The target was the hypervirulence associated protein TUDOR domain-containing protein.

Target sequence: MSQQSQPELQEGEKVAWKFGAGKAVGHVDHKLTEPTKVGSRTYKASEENPKYLVQSDKSGGKAAHNPDKLEKLED

Starting antibody Fv, with heavy (HC) and light (LC) chains each numbered sequentially: VH: QVQLQESGPGLVKPSETLSLTCTVSGGSGNIVLYTWIRQPPGKGLEWIGYINPFGKTYYNPSLKSRVTISVDTSKSQFSLKLSSVTAADTAVYYCATQGGSDPTGYIKEHVWGHGTTVTVSS VL: DIQMTQSPSSVSASVGDRVTITCRASQGIYWFLAWYQQKPGKAPKLLIYAADNLQSGVPSRFSGSGSGTDFTLTISSLQPEDFATYYCQQDFDTTDTFGQGTKVEIK

The predicted pose of the binder on its target:
């Protein structure tokens, strides 16, 4: 595992992310450390490769992302 | 693929309620926001508000007390109501939608309607 | 809410000129900035999303730059079809504020 650690995000932290031409601002719901179904997708999270469930503030949609895809925002 | 068309009365009397409908047709996308924007004659674009698929609404603070946006997915329509109108509400009204390939991603103002002119006059 | 200030309000330019339009946010909006082109009687057309990403089908003479509070739309060599009004829009918070617009006119 890389020593370039990805900062641990906390529940409720404000974050931004991009997907293709799309972008969103939202918050961290919780950390995923095991394979987890969200909607119709299964995210292959593990303790070694955790993901974070996030929720878009505008759309209300949820998805899981690797920590390196999430930008922590200041309030 | 997705196409939008505004409809509603082009003339509204002062103090009454402006009511518009946007009809969504064509291929379905993952529409995540249903938006209204307006443009008074000779002026810039003003965001009015939007509604998400869960029914949550967000409105321009300057209009918030007078605006209601709703969606009827069974009719593929969403609507704008603006109460207590004055001549200042005369504008071209646009509907717009945003969609993406997954529920948390979207392309800003992906599709725009053609616009409909609403005049507020006695 | 977040205020967006565009400048200049109008530009008088000739075909072939480099045109630069700026947009300033009243607070940091990271990269949550779009640019639109609007011609008379038409709906706005998206040019640039996420500050510097060119929308599909938009000519490469258009480019966006900036982050935080200060953003720029550049037209590297103005063409006859580029005479229009340009708007920035932020979508960082739950409000979608537009700038006032910049009209690009033929000199």
């Amino acid at each position: 595992m890389s020593q370039q650690s990805q900062p641990e995000l906390q529940e409720g932290e404000k974050v931004a992310w991009k997907f293709g031409a799309g972008k969103a601002v939202g918050h961290v719901d919780h950390k995923l450390t095991e394979p987890t179904k969200v909607g119709s997708r299964t995210y292959k999270a593990s303790e070694e490769n955790p993901k974070y469930l996030v929720q878009s503030d505008k759309s209300g949609g949820k998805a899981a992302h690797n920590p390196d895809k999430l930008e922590k925002l200041e309030d | 693929q997705v196409q939008l068309q505004e409809s509603g009365p082009g003339l509204v009397k002062p103090s009454e309620t402006l009511s518009l409908t946007c009809t969504v047709s064509g291929g379905s996308g993952n529409i995540v926001l249903y938006t209204w924007i307006r443009q008074p004659p000779g002026k810039g674009l003003e965001w009015i508000g939007y509604i998400n698929p869960f029914g949550k609404t967000y409105y321009n603070p300057s209009l918030k007390s007078r605006v209601t946006i709703s969606v009827d997915t069974s009719k593929s329509q969403f609507s704008l109501k603006l109460s207590s109108v004055t001549a200042a509400d005369t504008a071209v009204y646009y509907c717009a939608t945003q969609g993406g390939s997954d529920p948390t991603g979207y392309i800003k103002e992906h599709v725009w309607g053609h616009g409909t002119t609403v005049t507020v006059s006695s | 809410d977040i205020q967006m200030t565009q400048s200049p309000s109008s530009v008088s330019a000739s075909v072939g000129d480099r045109v630069t339009i700026t947009c300033r946010a009243s607070q940091g909006i990271y990269w949550f900035l779009a640019w639109y082109q609007q011609k008379p009687g038409k709906a706005p057309k998206l040019l640039i999303y996420a500050a510097d990403n060119l929308q599909s089908g938009v000519p490469s003479r258009f480019s966006g730059s900036g982050s935080g509070t200060d953003f720029t739309l550049t037209i590297s060599s103005l063409q006859p079809e580029d005479f229009a009004t340009y708007y920035c829009q932020q979508d960082f918070d739950t409000t979608d504020t537009f700038g006032q617009g910049t009209k690009v006119e033929i000199k």

Every structure and outcome described here was predicted by computer, and none was measured.

## Candidate 1

HC Y50T was paired with HC T104I. HC Tyr50 had rested against target Lys58, while HC Thr104 had hydrogen-bonded to target Trp17 and touched Gly61, Lys62 and Ala63.

These replacements were predicted to hinder binding, so the starting design remained the parent. No reliable complex emerged. Losing the aromatic ring or the threonine hydroxyl may have been responsible.

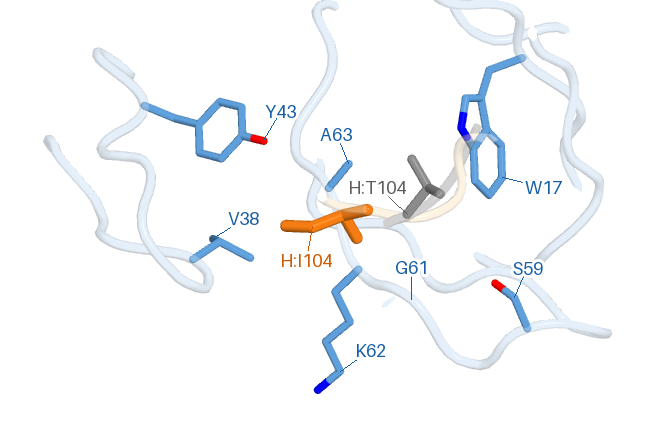
HC T104I near target Trp17, Gly61, Lys62 and Ala63, with the old side chain gray, the new one orange and target residues blue. In every panel, a dashed line is a polar contact in that particular model; some don't hold up in repeat predictions, and the text doesn't count them.

## Candidate 2

HC D102E lengthened an acidic side chain that lay against target Phe19. LC T94V replaced a threonine that grazed target Lys58.

The variant was expected to be far better able to bind and became the parent. HC Glu102 only brushed target Lys62, and LC Val94 met target Asp57. HC Thr104 traded packing for backbone hydrogen bonds to target Trp17 and His65, while HC Ile107 bonded backbone to backbone with target Lys23. This reseating of the CDR-H3 loop plausibly explained the gain, though neither replacement could be credited alone.

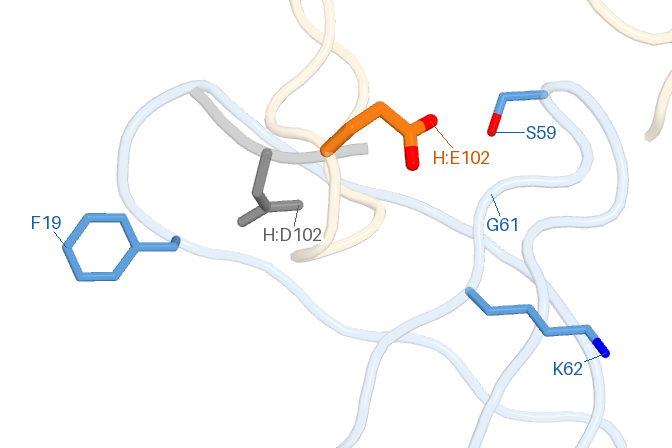
HC D102E near target Phe19 and Lys62.

## Candidate 3

HC V32E put a charge where valine touched target Ser59. LC Y49F removed the hydroxyl from a framework tyrosine against target Ala21.

The computed verdict was a large loss. The new residues kept those contacts, but HC Thr104 lost its backbone bonds to target Trp17 and His65, suggesting an indirect disturbance of CDR-H3.

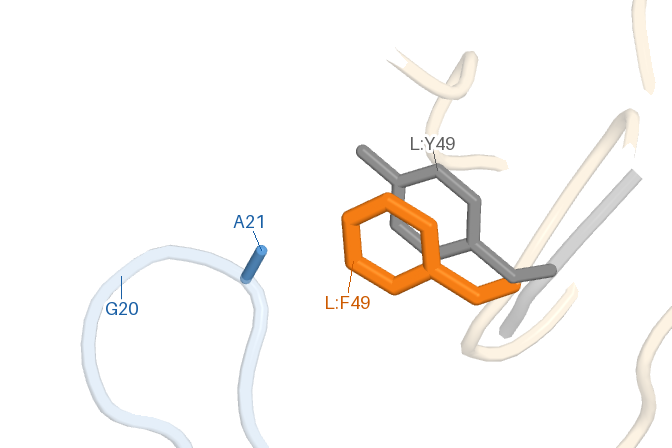
LC Y49F beside target Gly20 and Ala21.

## Candidate 4

HC S101E and HC I107R added charges to CDR-H3. HC Ser101 had no lasting contact, whereas HC Ile107 had bonded to the backbone of target Lys23 and touched Ser59.

Modelled affinity was much lower than the parent's. Neither new residue engaged the target steadily. HC Thr104 lost its backbone bonds, and HC Glu109 its salt bridge to target Lys23. A backbone bond can depend on its side chain fitting, and arginine may have fitted poorly.

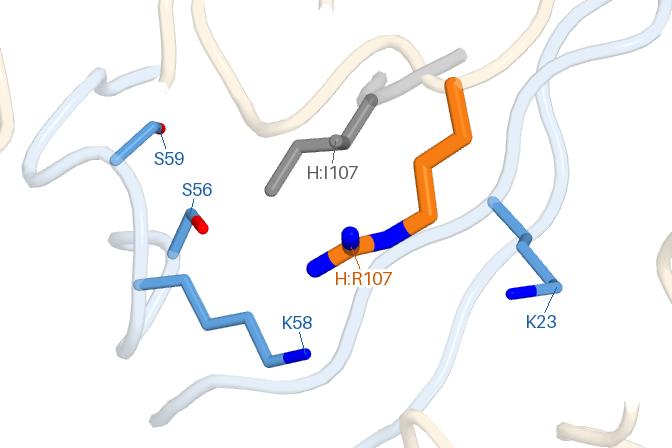
HC I107R near target Lys23, Lys58 and Ser59.

## Candidate 5

HC F54H and LC F32Q made two phenylalanine sites polar. HC Phe54 had touched target Gly60, and LC Phe32 had covered target Ala16, Lys23, Ala24 and Val25.

The mutant was predicted to bind far less avidly than the parent. It could not be placed confidently, perhaps because glutamine was a poor cover for that largely nonpolar patch.

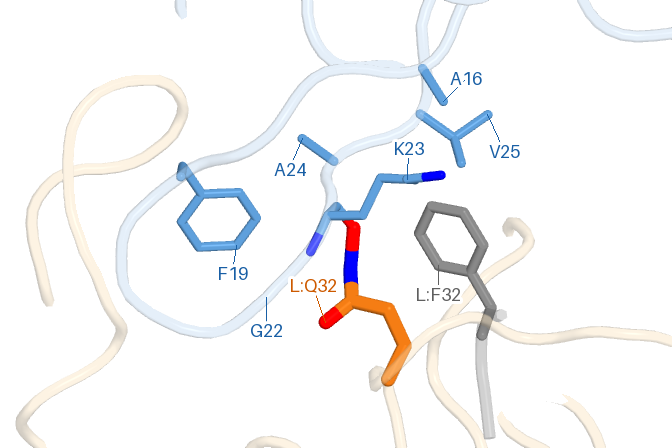
LC F32Q near target Ala16, Lys23, Ala24 and Val25.

## Candidate 6

HC Y106I replaced a ring lying against target Phe19 and Gly22. HC E109L removed a salt-bridge partner of target Lys23.

In the model, this pair hindered binding. HC Ile106 kept the tyrosine's contacts and added target Trp17, Lys18 and Lys23, but HC Leu109 found no steady partner. The missing salt bridge was the likelier cost.

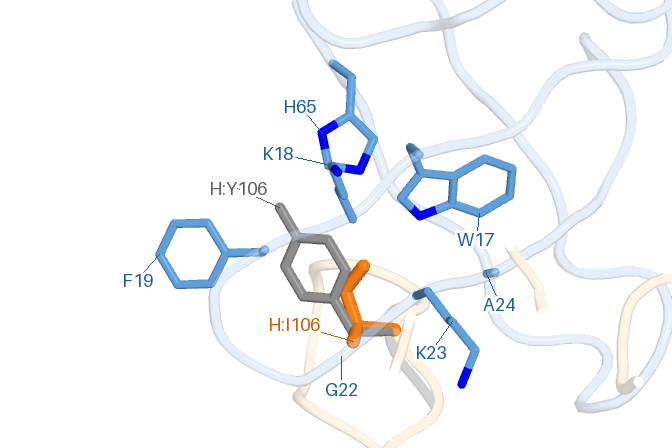
HC Y106I among target Trp17, Lys18, Phe19, Gly22 and Lys23.

## Candidate 7

HC G105R enlarged a glycine that skimmed target Trp17, Ala24, Ser56 and Ala63. LC W31F shrank an aromatic side chain resting on target Lys18.

The variant was expected to be much less able to bind. Its placement was uncertain, but arginine may have been too bulky for the glycine's space.

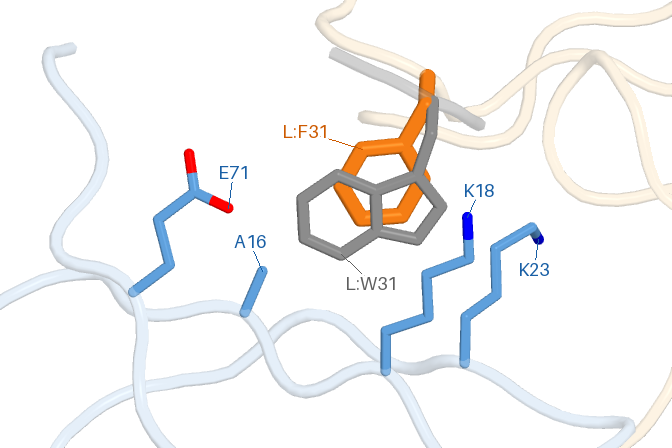
LC W31F near target Lys18, Lys23 and Glu71.

## Candidate 8

HC F54M changed the residue against target Gly60. HC I107V shortened the isoleucine that touched target Ser59 and bonded to the Lys23 backbone.

The predicted verdict was a heavy loss. HC Met54 still met target Gly60, but HC Val107 now lay against target Ala21, and the backbone bonds from HC positions 104 and 107 disappeared. Even a conservative trim may have shifted the loop.

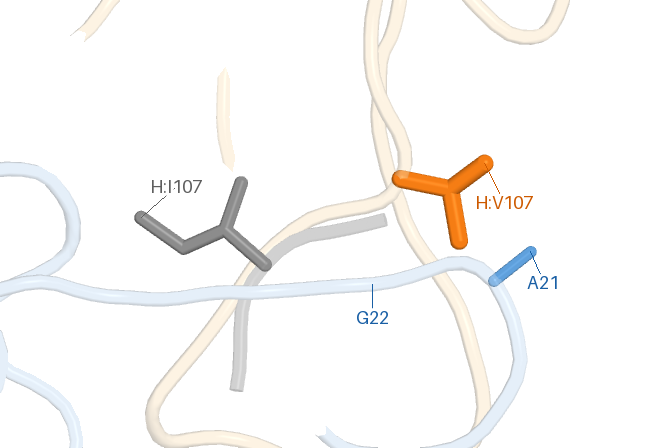
HC I107V near target Ala21 and Gly22, with the old binder laid onto the new pose.

## Candidate 9

HC N52D charged an asparagine that hydrogen-bonded to the backbone of target Lys58 and Ser59. LC F92W enlarged a ring against target Lys14, Val25 and Leu73.

Computed affinity fell far below the parent's, with no dependable structure. Aspartate cannot donate hydrogen bonds as asparagine does, and tryptophan may have crowded its site.

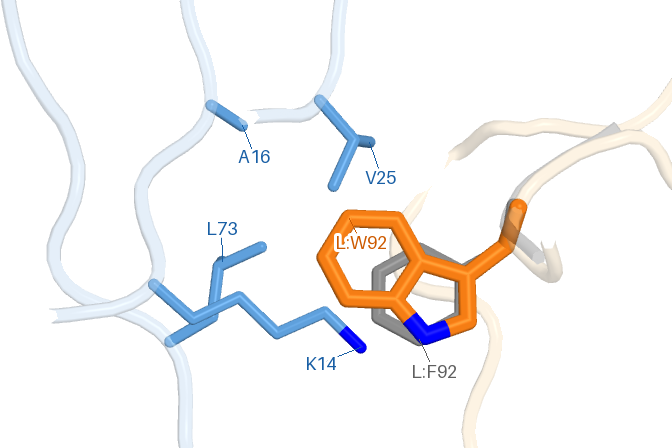
LC F92W near target Lys14, Val25 and Leu73, with the variant laid onto the parent's pose.

## Candidate 10

HC F54I replaced the ring on target Gly60. HC G105A added a methyl group where glycine lightly touched target Trp17, Ala24, Ser56 and Ala63.

The mutant was predicted to bind more avidly and became the parent. HC Ile54 made no steady contact, but HC Ala105 settled against target Gly61 and Lys62, and HC Glu102 gained a hydrogen bond to the backbone of target Ser40. The methyl probably filled a small gap.

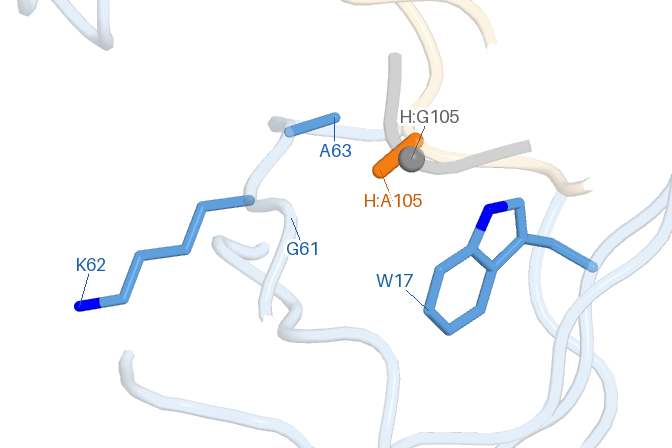
HC G105A near target Trp17, Gly61, Lys62 and Ala63.

## Candidate 11

LC Y30L replaced a tyrosine that touched target Leu73 and hydrogen-bonded to the Glu74 backbone. LC D96Y replaced an aspartate salt-bridged to target Lys58.

Together they were predicted to hinder binding. LC Leu30 touched target Glu71 and Leu73, and LC Tyr96 lay against target Lys58, but packing apparently did not repay the lost polar bonds. LC Trp31 also lost a hydrogen bond to target Glu71, while LC Asp93 paired with target Lys14 but approached the like-charged Asp57.

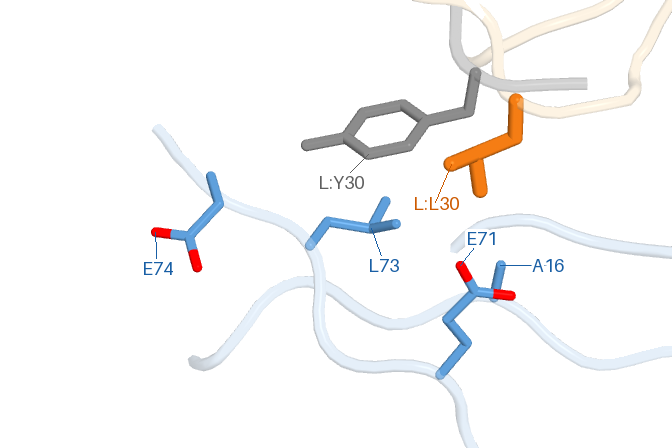
LC Y30L near target Glu71, Leu73 and Glu74.

## Candidate 12

HC Y58L replaced a tyrosine at the fringe of target Asp57 and Lys58. LC Y49F altered another lying against target Gly20 and Ala21.

The variant was modelled as far less able to bind. HC Leu58 had no stable contact and LC Phe49 kept only target Ala21. LC Phe92 left target Val25, and LC Val94 left target Asp57. One or both tyrosines may have helped orient the antibody.

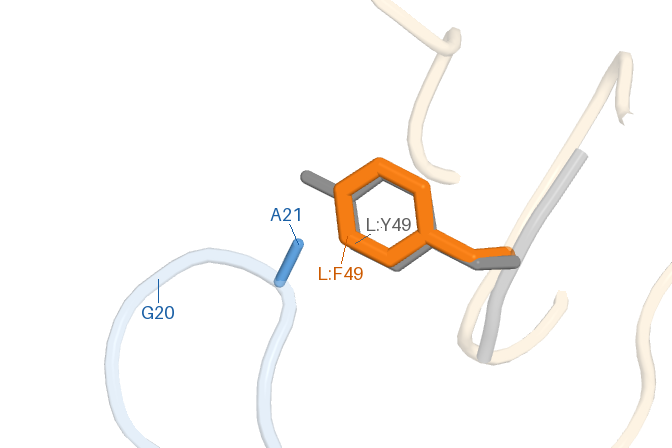
LC Y49F with target Gly20 and Ala21.

## Candidate 13

HC E102D shortened the glutamate hydrogen-bonded to target Ser40. HC I107R replaced the isoleucine that touched target Lys58 and bonded to the Lys23 backbone.

The computed verdict was a steep loss. HC Asp102 returned to target Phe19, HC Arg107 merely grazed target Gly22, and backbone bonds to target Tyr43 and Trp17 were lost. CDR-H3 seemed to have slipped toward its starting arrangement.

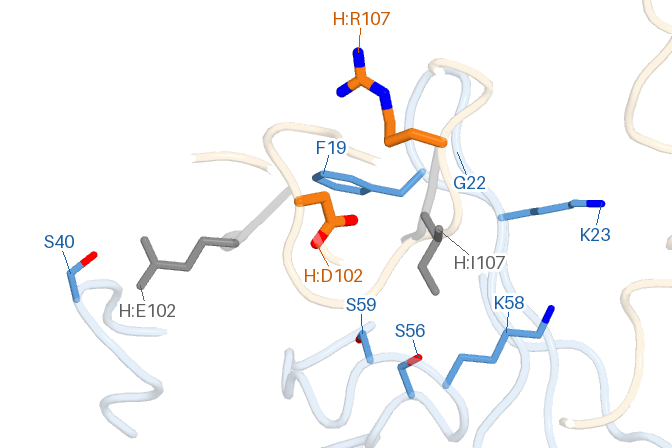
HC E102D and HC I107R near target Phe19, Gly22, Lys23, Ser40 and Lys58.

## Candidate 14

HC V32F enlarged the valine on target Ser59. HC Y58R put a positive charge where tyrosine skimmed target Asp57 and Lys58.

Predicted affinity was much lower than the parent's. With no trustworthy pose, crowding at target Ser59 and repulsion from Lys58 remained only possibilities.

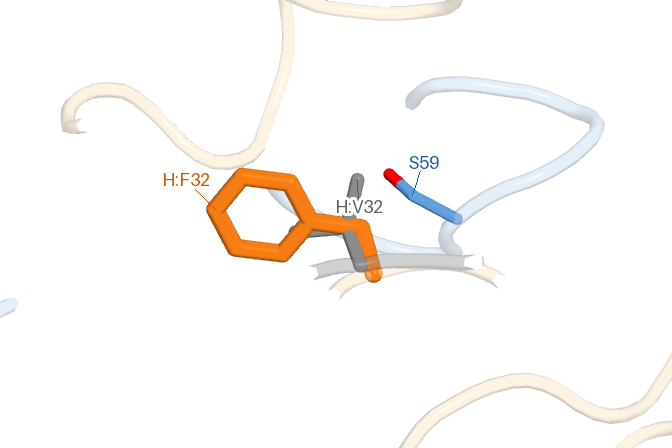
HC V32F beside target Ser59.

## Candidate 15

HC A105Q lengthened the alanine against target Gly61 and Lys62. LC F92V removed the ring covering target Lys14, Val25 and Leu73.

The mutant was expected to bind far less avidly than the parent, and its position was unresolved. Glutamine may have overfilled one site while valine underfilled the other.

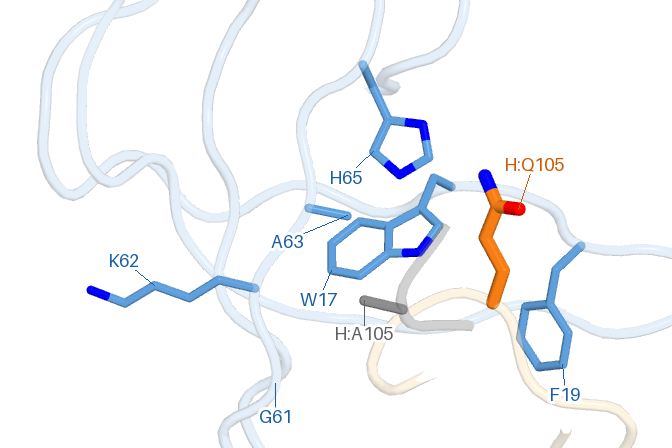
HC A105Q near target Trp17, Gly61, Lys62 and Ala63.

## Candidate 16

HC Y106I replaced the tyrosine against target Phe19, Gly22 and Lys23. LC D93S neutralized an aspartate that brushed target Lys58.

This pair was predicted to help binding and was kept. HC Ile106 met target Lys18, Gly22 and Lys23, HC Thr104 gained contact with target Phe19, and LC Ser93 still only grazed target Lys58. The contrast with candidate 6 suggested that isoleucine suited this site provided HC Glu109 remained, although LC D93S may also have contributed.

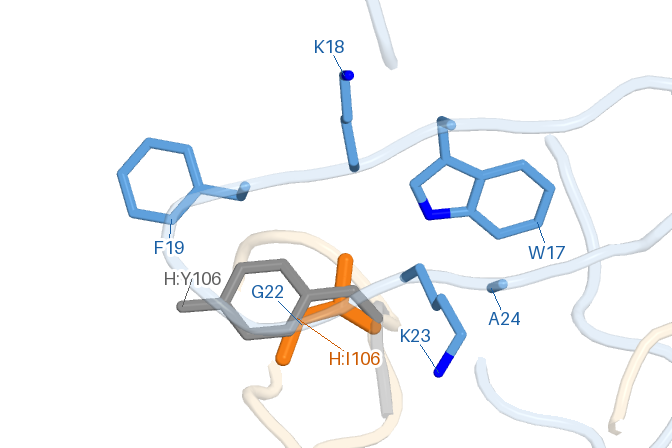
HC Y106I near target Lys18, Phe19, Gly22 and Lys23.

## What the predictions favored

Candidate 16 was the best design, with far better predicted binding than the start. It carried HC F54I, D102E, G105A and Y106I, plus LC D93S and T94V.

Final sequence: VH: QVQLQESGPGLVKPSETLSLTCTVSGGSGNIVLYTWIRQPPGKGLEWIGYINPIGKTYYNPSLKSRVTISVDTSKSQFSLKLSSVTAADTAVYYCATQGGSEPTAIIKEHVWGHGTTVTVSS VL: DIQMTQSPSSVSASVGDRVTITCRASQGIYWFLAWYQQKPGKAPKLLIYAADNLQSGVPSRFSGSGSGTDFTLTISSLQPEDFATYYCQQDFSVTDTFGQGTKVEIK

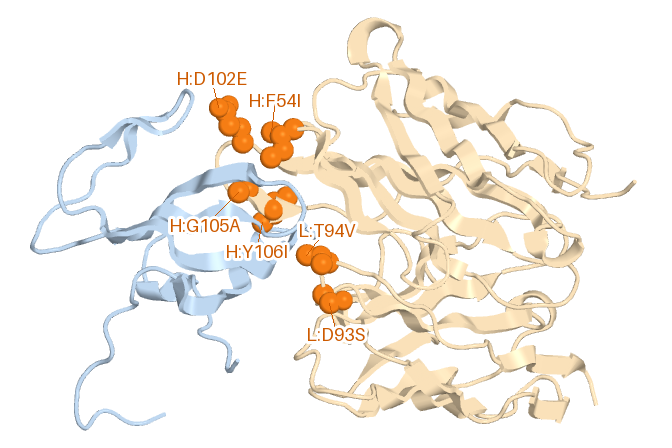
The final complex, with the target pale blue, the binder pale orange and side chains that differ from the start as orange spheres.

Because replacements came in pairs, preferences at single positions were inferences. Above all, the predictions favored a CDR-H3 seated through backbone hydrogen bonds, from HC Pro103 to target Tyr43, HC Thr104 to target Trp17 and His65, and HC Ile107 to target Lys23. The preferred HC side chains were glutamate at 102 to reach target Ser40, a small alanine at 105, and isoleucine at 106 and 107.

Around that loop, they favored acids for the target's lysines: HC Glu109 and LC Asp91 for Lys23, and LC Asp96 for Lys58. Aromatics at LC 30, 31, 32 and 92 covered the surface around target Ala16, Lys18, Val25 and Leu73, while HC Val32, Leu33, Tyr50 and Asn52 held target Lys58 and Ser59.

Predicted binding suffered in candidates that put long side chains at HC 105, replaced HC Ile107 or Val32, removed a salt bridge, altered those LC aromatics, or took the hydroxyl from LC Tyr49.